Biochemist: The target is a ribosome-associated protein from Actinomycetes: MGDDGGVKIRDPQPGALPEPEPVPIRDESIRLGQFLKLANLADDGVRARELVTAGDVLVNGRTETRRGRQLTRGDRVTVRGPGGAQSAVVG

The starting binder is an antibody Fv: VH: EVKLVESGGGLVQPGGSLKLSCATSGFTFSNHAMYWVRQNSEKRLEWVAFIVDTGSVAFYADIVKGRFTISRDNAKNTLYLQMSRLKSEDTAMYYCTREAFHAISARFFVFAHADWGQGTLVTVSA VL: DIQMTQTTSSLSASLGDRVTISCRASQDINNYLNWYQQKPDGTVKLLIFYASNLQSGVPSRFSGSGSGTDYSLTISNLEQEDIATYFCQQYYGRALTFGGGTKLEIL

Co-folded model of the target and the binder:
């Protein structure tokens, strides 16, 4: 019973679901708002802003409310939607 | 072992105020969104409030909006519910719950109330 | 708000029986449905998430099924410890709602 099952997502177990294929970025970093669009987690900049300010975006399992948050390779972005959440990893 | 322990319930008159606490241990509290859920005397469960892990954003059920405030102190691993202008309809057992993500696929997660406290009873009576 | 209906409020069965508890949503909730067990002492635990996925530590005699608006919890080989009230819950919208509960008693 050591599994806390929370927002702190455990690393995959052997035989668990694979990590998502990273979404490549051109530079050494990217702003969160731009990444949401690039990764198809938001359809446009207006939607990206709405998600971030509503507290529906997590970076590495933590709520991020700043669209200008800089992301680097390996960062995981998760977006709350109706019923569930979708994730992408910066590559 | 995850533990959630609610306290602060009691008997209060209509129009009164009460502050509930939920002490947590066994997990990294600051990484998890939290809820308050209540169960009335008819045993119906009702969502009350939600707060993100940082405490920066909160949402409320319509019936408590403007009267209740959810908050958290991440240094003390404690969730709070400040209740004001209490009504008889607010009489219930109040549970704090921890939100969990559950992976369905590499990219898709769903939510549940994975851990519940034992509850604290609030009775609003004239 | 999405209404969740458990039409059977109370159900009696014998040890070893198979029971099925139903839950209906007022609209399609796309399998965003959880099941909870509340023991007589008031303790609540998650049994099933996303309609059919068994929570860690829950016995395999519990299973969930359904889609759209119609969902079921099945308990096979009923045991004494299964005396509880069972609630479905939609997690589709932000205004989370629960069914009214089905109290299971063992004869």
């Amino acid at each position: 019973m050591g599994d806390d099952g929370g927002v702190k997502i455990r690393d995959p177990q052997p035989g668990a679901l694979p990590e998502p294929e990273p979404v490549p970025i051109r530079d050494e970093s990217i702003r969160l708002g731009q990444f949401l669009k690039l990764a198809n987690l938001a359809d446009d900049g207006v939607r990206a802003r709405e998600l971030v300010t509503a507290g529906d975006v997590l970076v590495n399992g933590r709520t991020e409310t700043r669209r200008g948050r800089q992301l680097t390779r390996g960062d995981r972005v998760t977006v709350r939607g109706p019923g569930g959440a979708q994730s992408a990893v910066v590559g | 072992e995850v533990k959630l322990v609610e306290s602060g319930g009691g008997l209060v008159q209509p129009g009164g105020s009460l502050k509930l606490s939920c002490a947590t241990s066994g997990f990294t509290f600051s990484n998890h969104a939290m809820y308050w859920v209540r169960q009335n005397s008819e045993k119906r469960l009702e969502w009350v409030a939600f707060i993100v892990d940082t405490g920066s954003v909160a949402f409320y059920a319509d019936i408590v909006k403007g009267r209740f405030t959810i908050s958290r102190d991440n240094a003390k691993n404690t969730l709070y519910l400040q209740m004001s202008r209490l009504k008889s309809e607010d009489t219930a057992m109040y549970y704090c719950t921890r939100e969990a993500f559950h992976a369905i696929s590499a990219r898709f997660f769903v939510f549940a109330h994975a851990d519940w406290g034992q509850g604290t009873l609030v009775t609003v009576s004239a | 708000d999405i209404q969740m209906t458990q039409t059977t409020s109370s159900l009696s069965a014998s040890l070893g029986d198979r029971v099925t508890i139903s839950c209906r949503a007022s609209q399609d909730i796309n399998n965003y449905l959880n099941w909870y067990q509340q023991k007589p002492d008031g303790t609540v635990k998650l049994l099933i998430f996303y309609a059919s996925n068994l929570q860690s530590g829950v016995p395999s005699r519990f299973s969930g099924s359904g889609s759209g608006t119609d969902y079921s919890l099945t308990i096979s080989n009923l045991e004494q410890e299964d005396i509880a009230t069972y609630f479905c819950q939609q997690y589709y919208g932000r205004a989370l709602t629960f069914g009214g509960g089905t109290k299971l008693e063992i004869l």

Where do they meet?

Structural biologist: CDR-H3 runs along the target's Ala85–Ser87 strand, CDR-H2 lies by Arg62 and Thr63, and VL meets Asp56 and the loop around Gly83. Numbering is sequential along each chain, and residues without VH or VL are the target's. All structures and binding effects here are predictions and may be mistaken.

Biochemist: The first candidate changes VH alanine 106 to glycine. The alanine rests against Glu19 and Pro20. Is binding worse?

Structural biologist: Yes, it is predicted to be far worse, with no reliable pose. Glycine removes the methyl group and probably loosens the loop. The starting design stays.

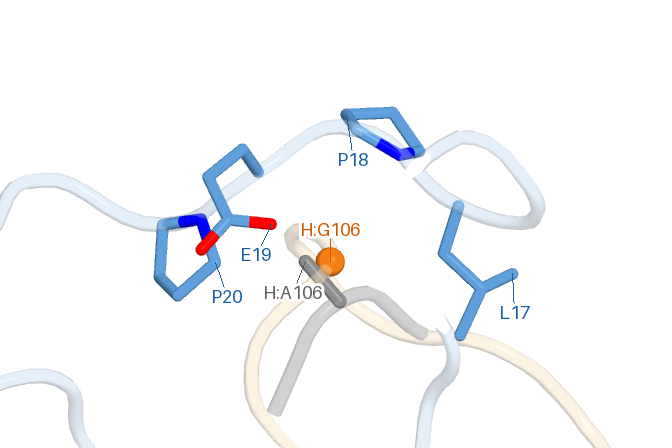
VH alanine 106 to glycine near target Glu19 and Pro20, with the old side chain gray, the new orange and the target blue. The close-ups each come from a single predicted structure, whose polar contacts are dashed; only those that persist from model to model count as bonds in the text.

Biochemist: Explain what VH phenylalanine 108 to leucine does.

Structural biologist: The ring only grazes Gly84, Ala85 and Gln86. The change impairs predicted binding and is dropped. Leucine still brushes the last two, so the contacts explain little.

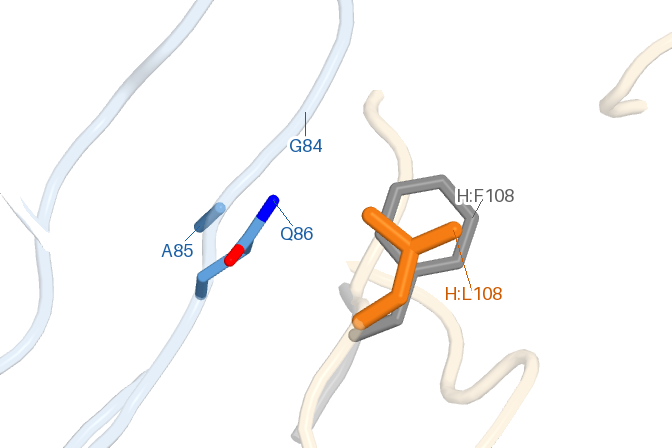
VH phenylalanine 108 to leucine beside target Gly84, Ala85 and Gln86.

Biochemist: What follows from VH phenylalanine 109 to serine with VL serine 56 to tyrosine?

Structural biologist: VH Phe109 hydrogen-bonds to Ala85, backbone to backbone, while VL Ser56 has no regular contact. Predicted binding becomes far weaker, with no dependable pose, so neither is kept. I suspect the lost ring, but the pair can't be separated.

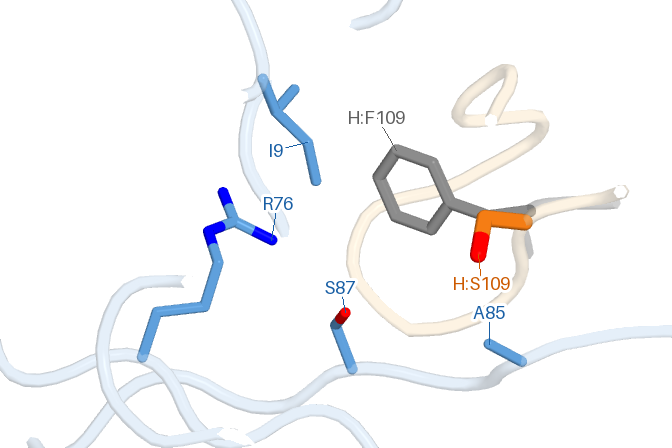
VH phenylalanine 109 to serine, overlaid on the earlier pose, near target Ala85 and Ser87.

Biochemist: VH Phe101 leans on Val7. Does changing phenylalanine 101 to methionine make a worse binder?

Structural biologist: No, it is predicted to bind better and becomes the best design so far. Methionine packs against Lys8 and Leu58, perhaps because a flexible, unbranched chain fits where a rigid ring cannot.

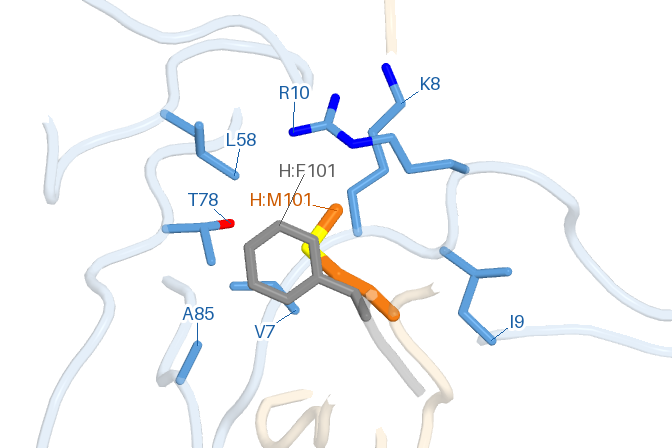
VH phenylalanine 101 to methionine among target Val7, Lys8 and Leu58.

Biochemist: And the effect of VH methionine 101 to leucine with VL tyrosine 32 to methionine?

Structural biologist: VH Met101 has those two contacts, and VL Tyr32 covers Gly83 and Gly84. Predicted binding is essentially unchanged, so neither is adopted. The leucine just skims Ile9 and Leu58, while VL Met32 still covers both glycines. The pose shifts, and new packing by VH Phe108 and VH Phe109 may offset any loss.

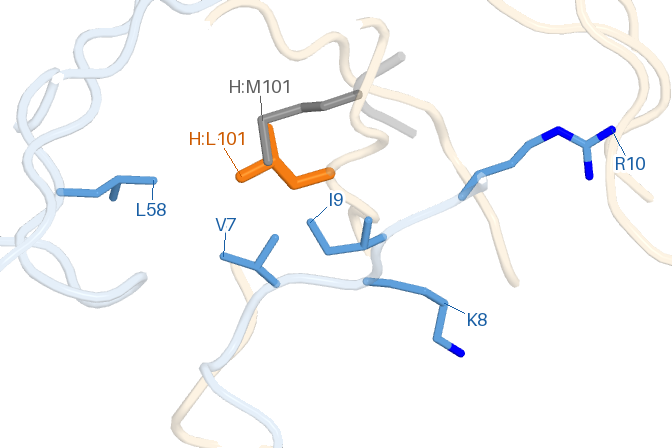
VH methionine 101 to leucine near target Lys8, Ile9 and Leu58.

Biochemist: What consequence does VH histidine 102 to tyrosine have?

Structural biologist: The histidine has no consistent contact. Predicted binding becomes stronger, making this the best design so far. Tyrosine lies against Lys8 and Arg10, whose long side chains plausibly suit a larger aromatic ring.

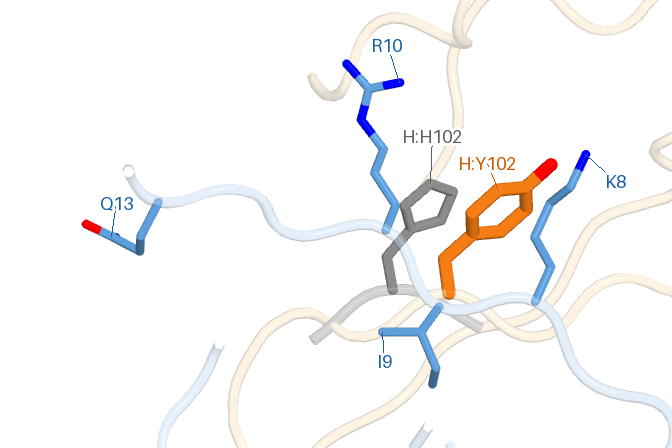
VH histidine 102 to tyrosine near target Lys8 and Arg10.

Biochemist: With that ring on Lys8 and Arg10, is VH tyrosine 102 to phenylalanine worse?

Structural biologist: No, it is expected to bind about the same, and tyrosine stays. Phenylalanine merely brushes Pro12, so neither the hydroxyl nor those particular contacts seem essential. A six-membered ring may be what counts.

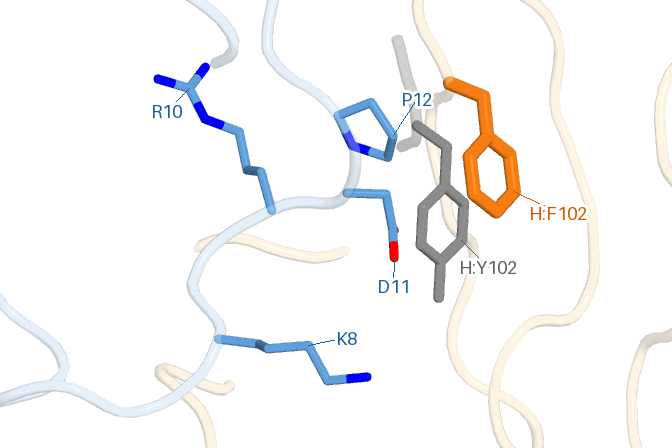
VH tyrosine 102 to phenylalanine near target Lys8, Arg10 and Pro12.

Biochemist: Tell me what VH aspartate 53 to threonine does.

Structural biologist: The aspartate hydrogen-bonds to Thr63's side chain and backbone. The change weakens modelled binding and is discarded. Threonine still bonds to Thr63, but VH Asn31 loses its hydrogen bond to Arg62, and VH Phe59 leaves Ala54. Negative charge may matter near Arg62, which forms a salt bridge with this aspartate in the starting design.

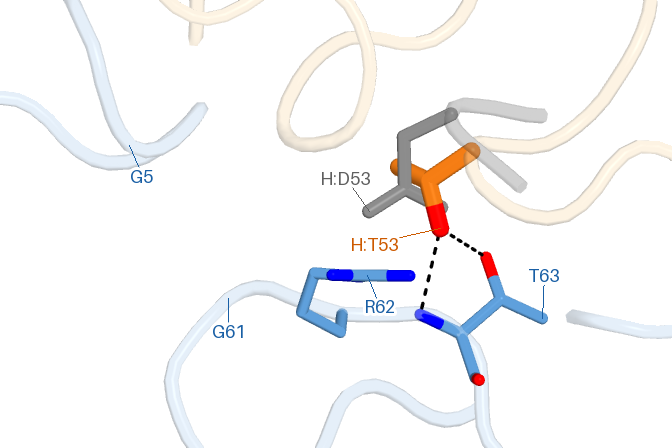
VH aspartate 53 to threonine beside target Arg62 and Thr63.

Biochemist: What comes of VH methionine 101 to isoleucine with VH phenylalanine 109 to leucine?

Structural biologist: The methionine now touches Val7 and Leu58 and bonds to Lys8's backbone. The phenylalanine bonds to Ala85 and rests on Ser87. Computed binding becomes weaker, so both stay as they were. Isoleucine only grazes Pro12, while leucine keeps the Ala85 bond but trades Ser87 for Leu17. Either loss could be responsible.

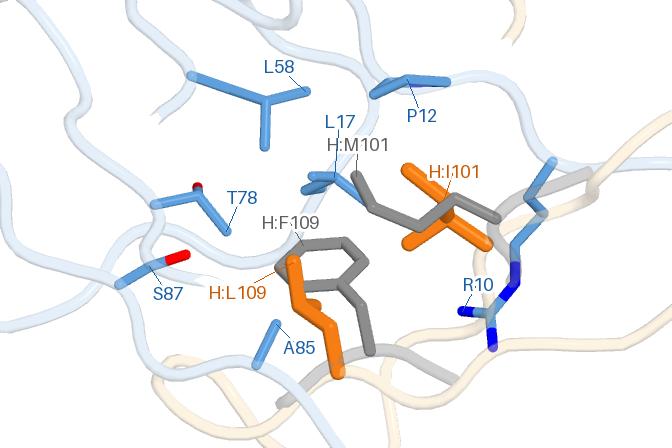
VH methionine 101 to isoleucine and VH phenylalanine 109 to leucine, with target Pro12, Leu17, Leu58 and Ala85.

Biochemist: Next come VH asparagine 31 to arginine and VL tyrosine 32 to phenylalanine. The asparagine touches Gly5 and hydrogen-bonds to Arg62, and the tyrosine covers Gly83 and Gly84. Is this binder worse?

Structural biologist: No, it is predicted to bind better and is now the best design so far. Phenylalanine keeps both glycine contacts, and VH Arg107 gains a hydrogen bond to Glu21's backbone. VH Arg31 packs against Arg62 despite their like charges. Arginines can stack, but neither change can be credited alone.

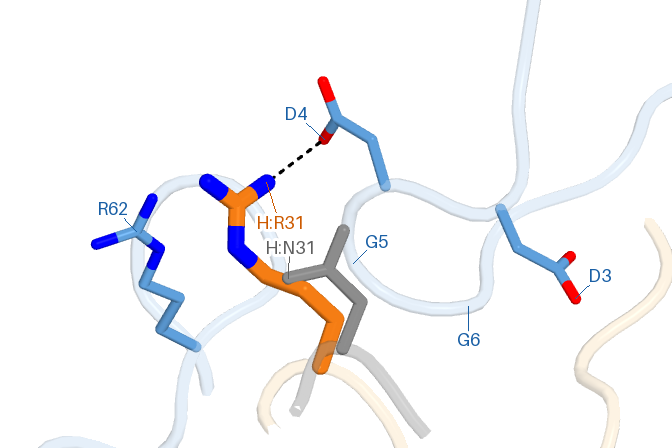
VH asparagine 31 to arginine near target Gly5 and Arg62.

Biochemist: Explain the effect of VH arginine 98 to lysine with VH tyrosine 102 to asparagine.

Structural biologist: Neither original residue has a steady target contact in this design. The pair severely impairs predicted binding and is rejected. Lysine makes no lasting contact, and asparagine skims Ile9 and Arg10. The pose shifts, pulling VH Phe59 off Ala54 and VH Phe111 off Ala85. Either original residue might help shape CDR-H3.

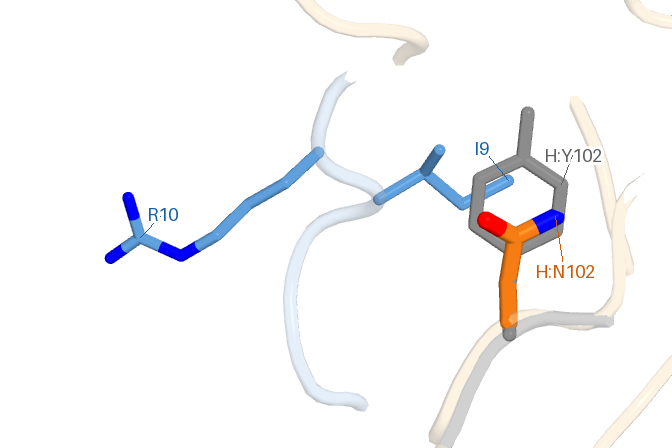
VH tyrosine 102 to asparagine near target Ile9 and Arg10, with the old binder overlaid on the new pose.

Biochemist: What happens with VH histidine 32 to tyrosine plus VH phenylalanine 111 to leucine?

Structural biologist: The histidine brushes Asp3 and Gly6, and the phenylalanine packs against Arg80, Gly84 and Ala85. Predicted binding becomes weaker, and neither is kept. In a shifted pose, tyrosine reaches Asp11, leucine hardly touches Arg80, and VH Arg98 approaches the like-charged Arg10. Losing the ring's broad contact is a plausible cause, though untested alone.

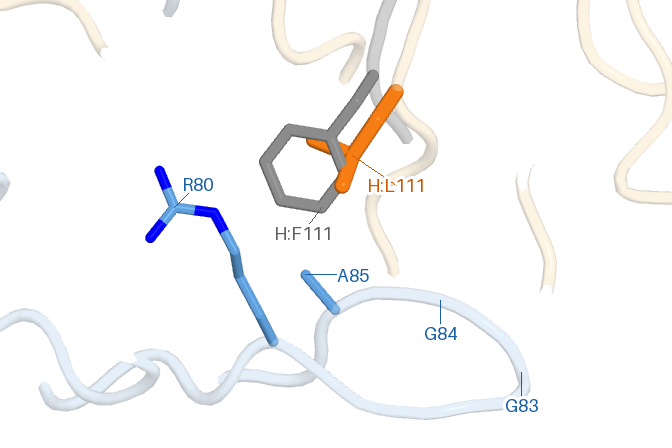
VH phenylalanine 111 to leucine near target Arg80, Gly84 and Ala85.

Biochemist: VH Val52 sits against Thr63. Is binding worse after valine 52 to isoleucine?

Structural biologist: Yes, the prediction is far worse, so valine stays. Isoleucine touches both Thr63 and Gly55, but VH Val57 loses Gly55, and VH Arg107 loses its Glu21 bond. One extra carbon seems to crowd a snug spot.

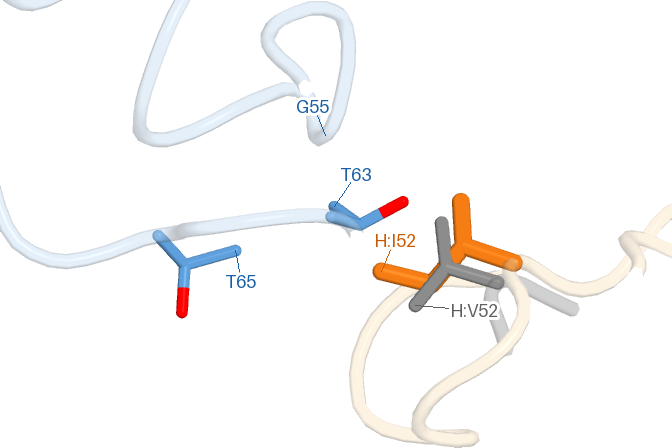
VH valine 52 to isoleucine beside target Gly55 and Thr63.

Biochemist: What does VH phenylalanine 109 to valine do on its own?

Structural biologist: The phenylalanine still bonds to Ala85 and lies on Ser87. The change greatly impairs predicted binding and is dropped. Valine keeps the backbone bond and touches Val7 and Ala85, but leaves Ser87. The Glu21 bond from VH Arg107 also goes. Backbone pairing apparently needs the large ring's support, consistent with the serine and leucine candidates.

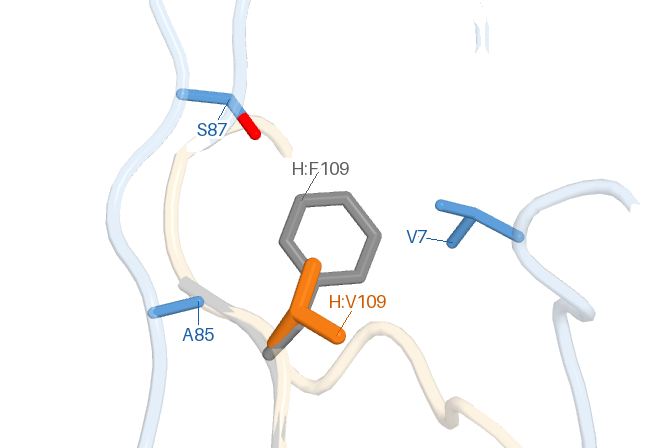
VH phenylalanine 109 to valine among target Val7, Ala85 and Ser87.

Biochemist: And the consequence of VH arginine 107 to lysine?

Structural biologist: The arginine packs against Pro20 and bonds to the backbones of Glu21 and Ser87. Predicted binding stays about level, so arginine remains. Lysine keeps Pro20 and Ser87, and as the pose shifts, VH Phe50 meets Arg80 and VH Tyr102 meets Arg10. The Glu21 bond looks replaceable, so its loss probably doesn't explain the earlier drops.

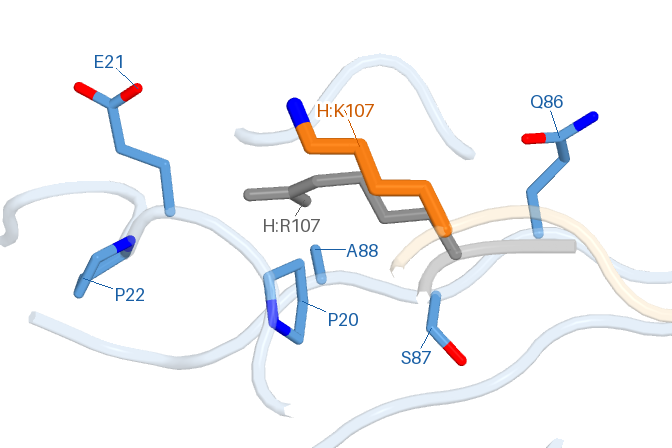
VH arginine 107 to lysine near target Pro20, Glu21 and Ser87.

Biochemist: Which design is best overall?

Structural biologist: The one with VH Arg31, VH Met101, VH Tyr102 and VL Phe32. It is predicted to bind far better than the start, with a confidently modelled interface: VH: EVKLVESGGGLVQPGGSLKLSCATSGFTFSRHAMYWVRQNSEKRLEWVAFIVDTGSVAFYADIVKGRFTISRDNAKNTLYLQMSRLKSEDTAMYYCTREAMYAISARFFVFAHADWGQGTLVTVSA VL: DIQMTQTTSSLSASLGDRVTISCRASQDINNFLNWYQQKPDGTVKLLIFYASNLQSGVPSRFSGSGSGTDYSLTISNLEQEDIATYFCQQYYGRALTFGGGTKLEIL

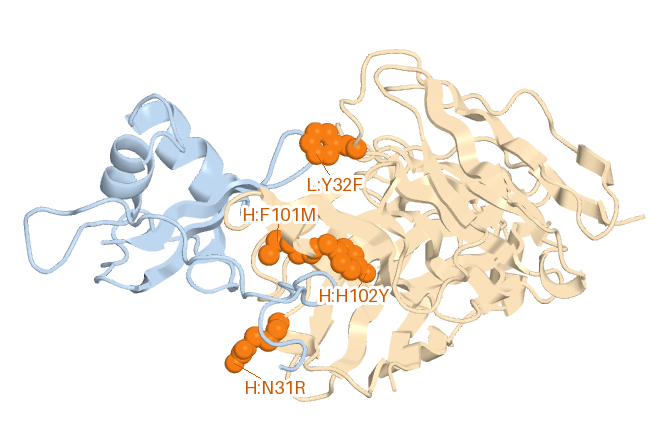
The final complex, with the target pale blue, the binder pale orange and the changed side chains as orange spheres.

Biochemist: So what does this target want from a binder?

Structural biologist: The predictions favor a CDR-H3 that pairs its backbone with Ala85 and Ser87, through VH Phe109 and a long basic residue at VH 107. They favor phenylalanine at VH 108 and probably VH 111, alanine at VH 106 against Pro20, methionine at VH 101, and tyrosine or phenylalanine at VH 102. Near Thr63, they prefer compact VH Val52 and acidic VH Asp53.

VL Phe32 covers Gly83 and Gly84, though its benefit can't be separated from that of VH Arg31. Salt bridges from VH Glu99 to Arg80 and VL Arg94 to Asp56 appear in both the starting and final designs, but go untested. The changes to avoid are glycine at VH 106, extra bulk at VH 52, threonine at VH 53 and smaller side chains in place of the rings along the target's strand.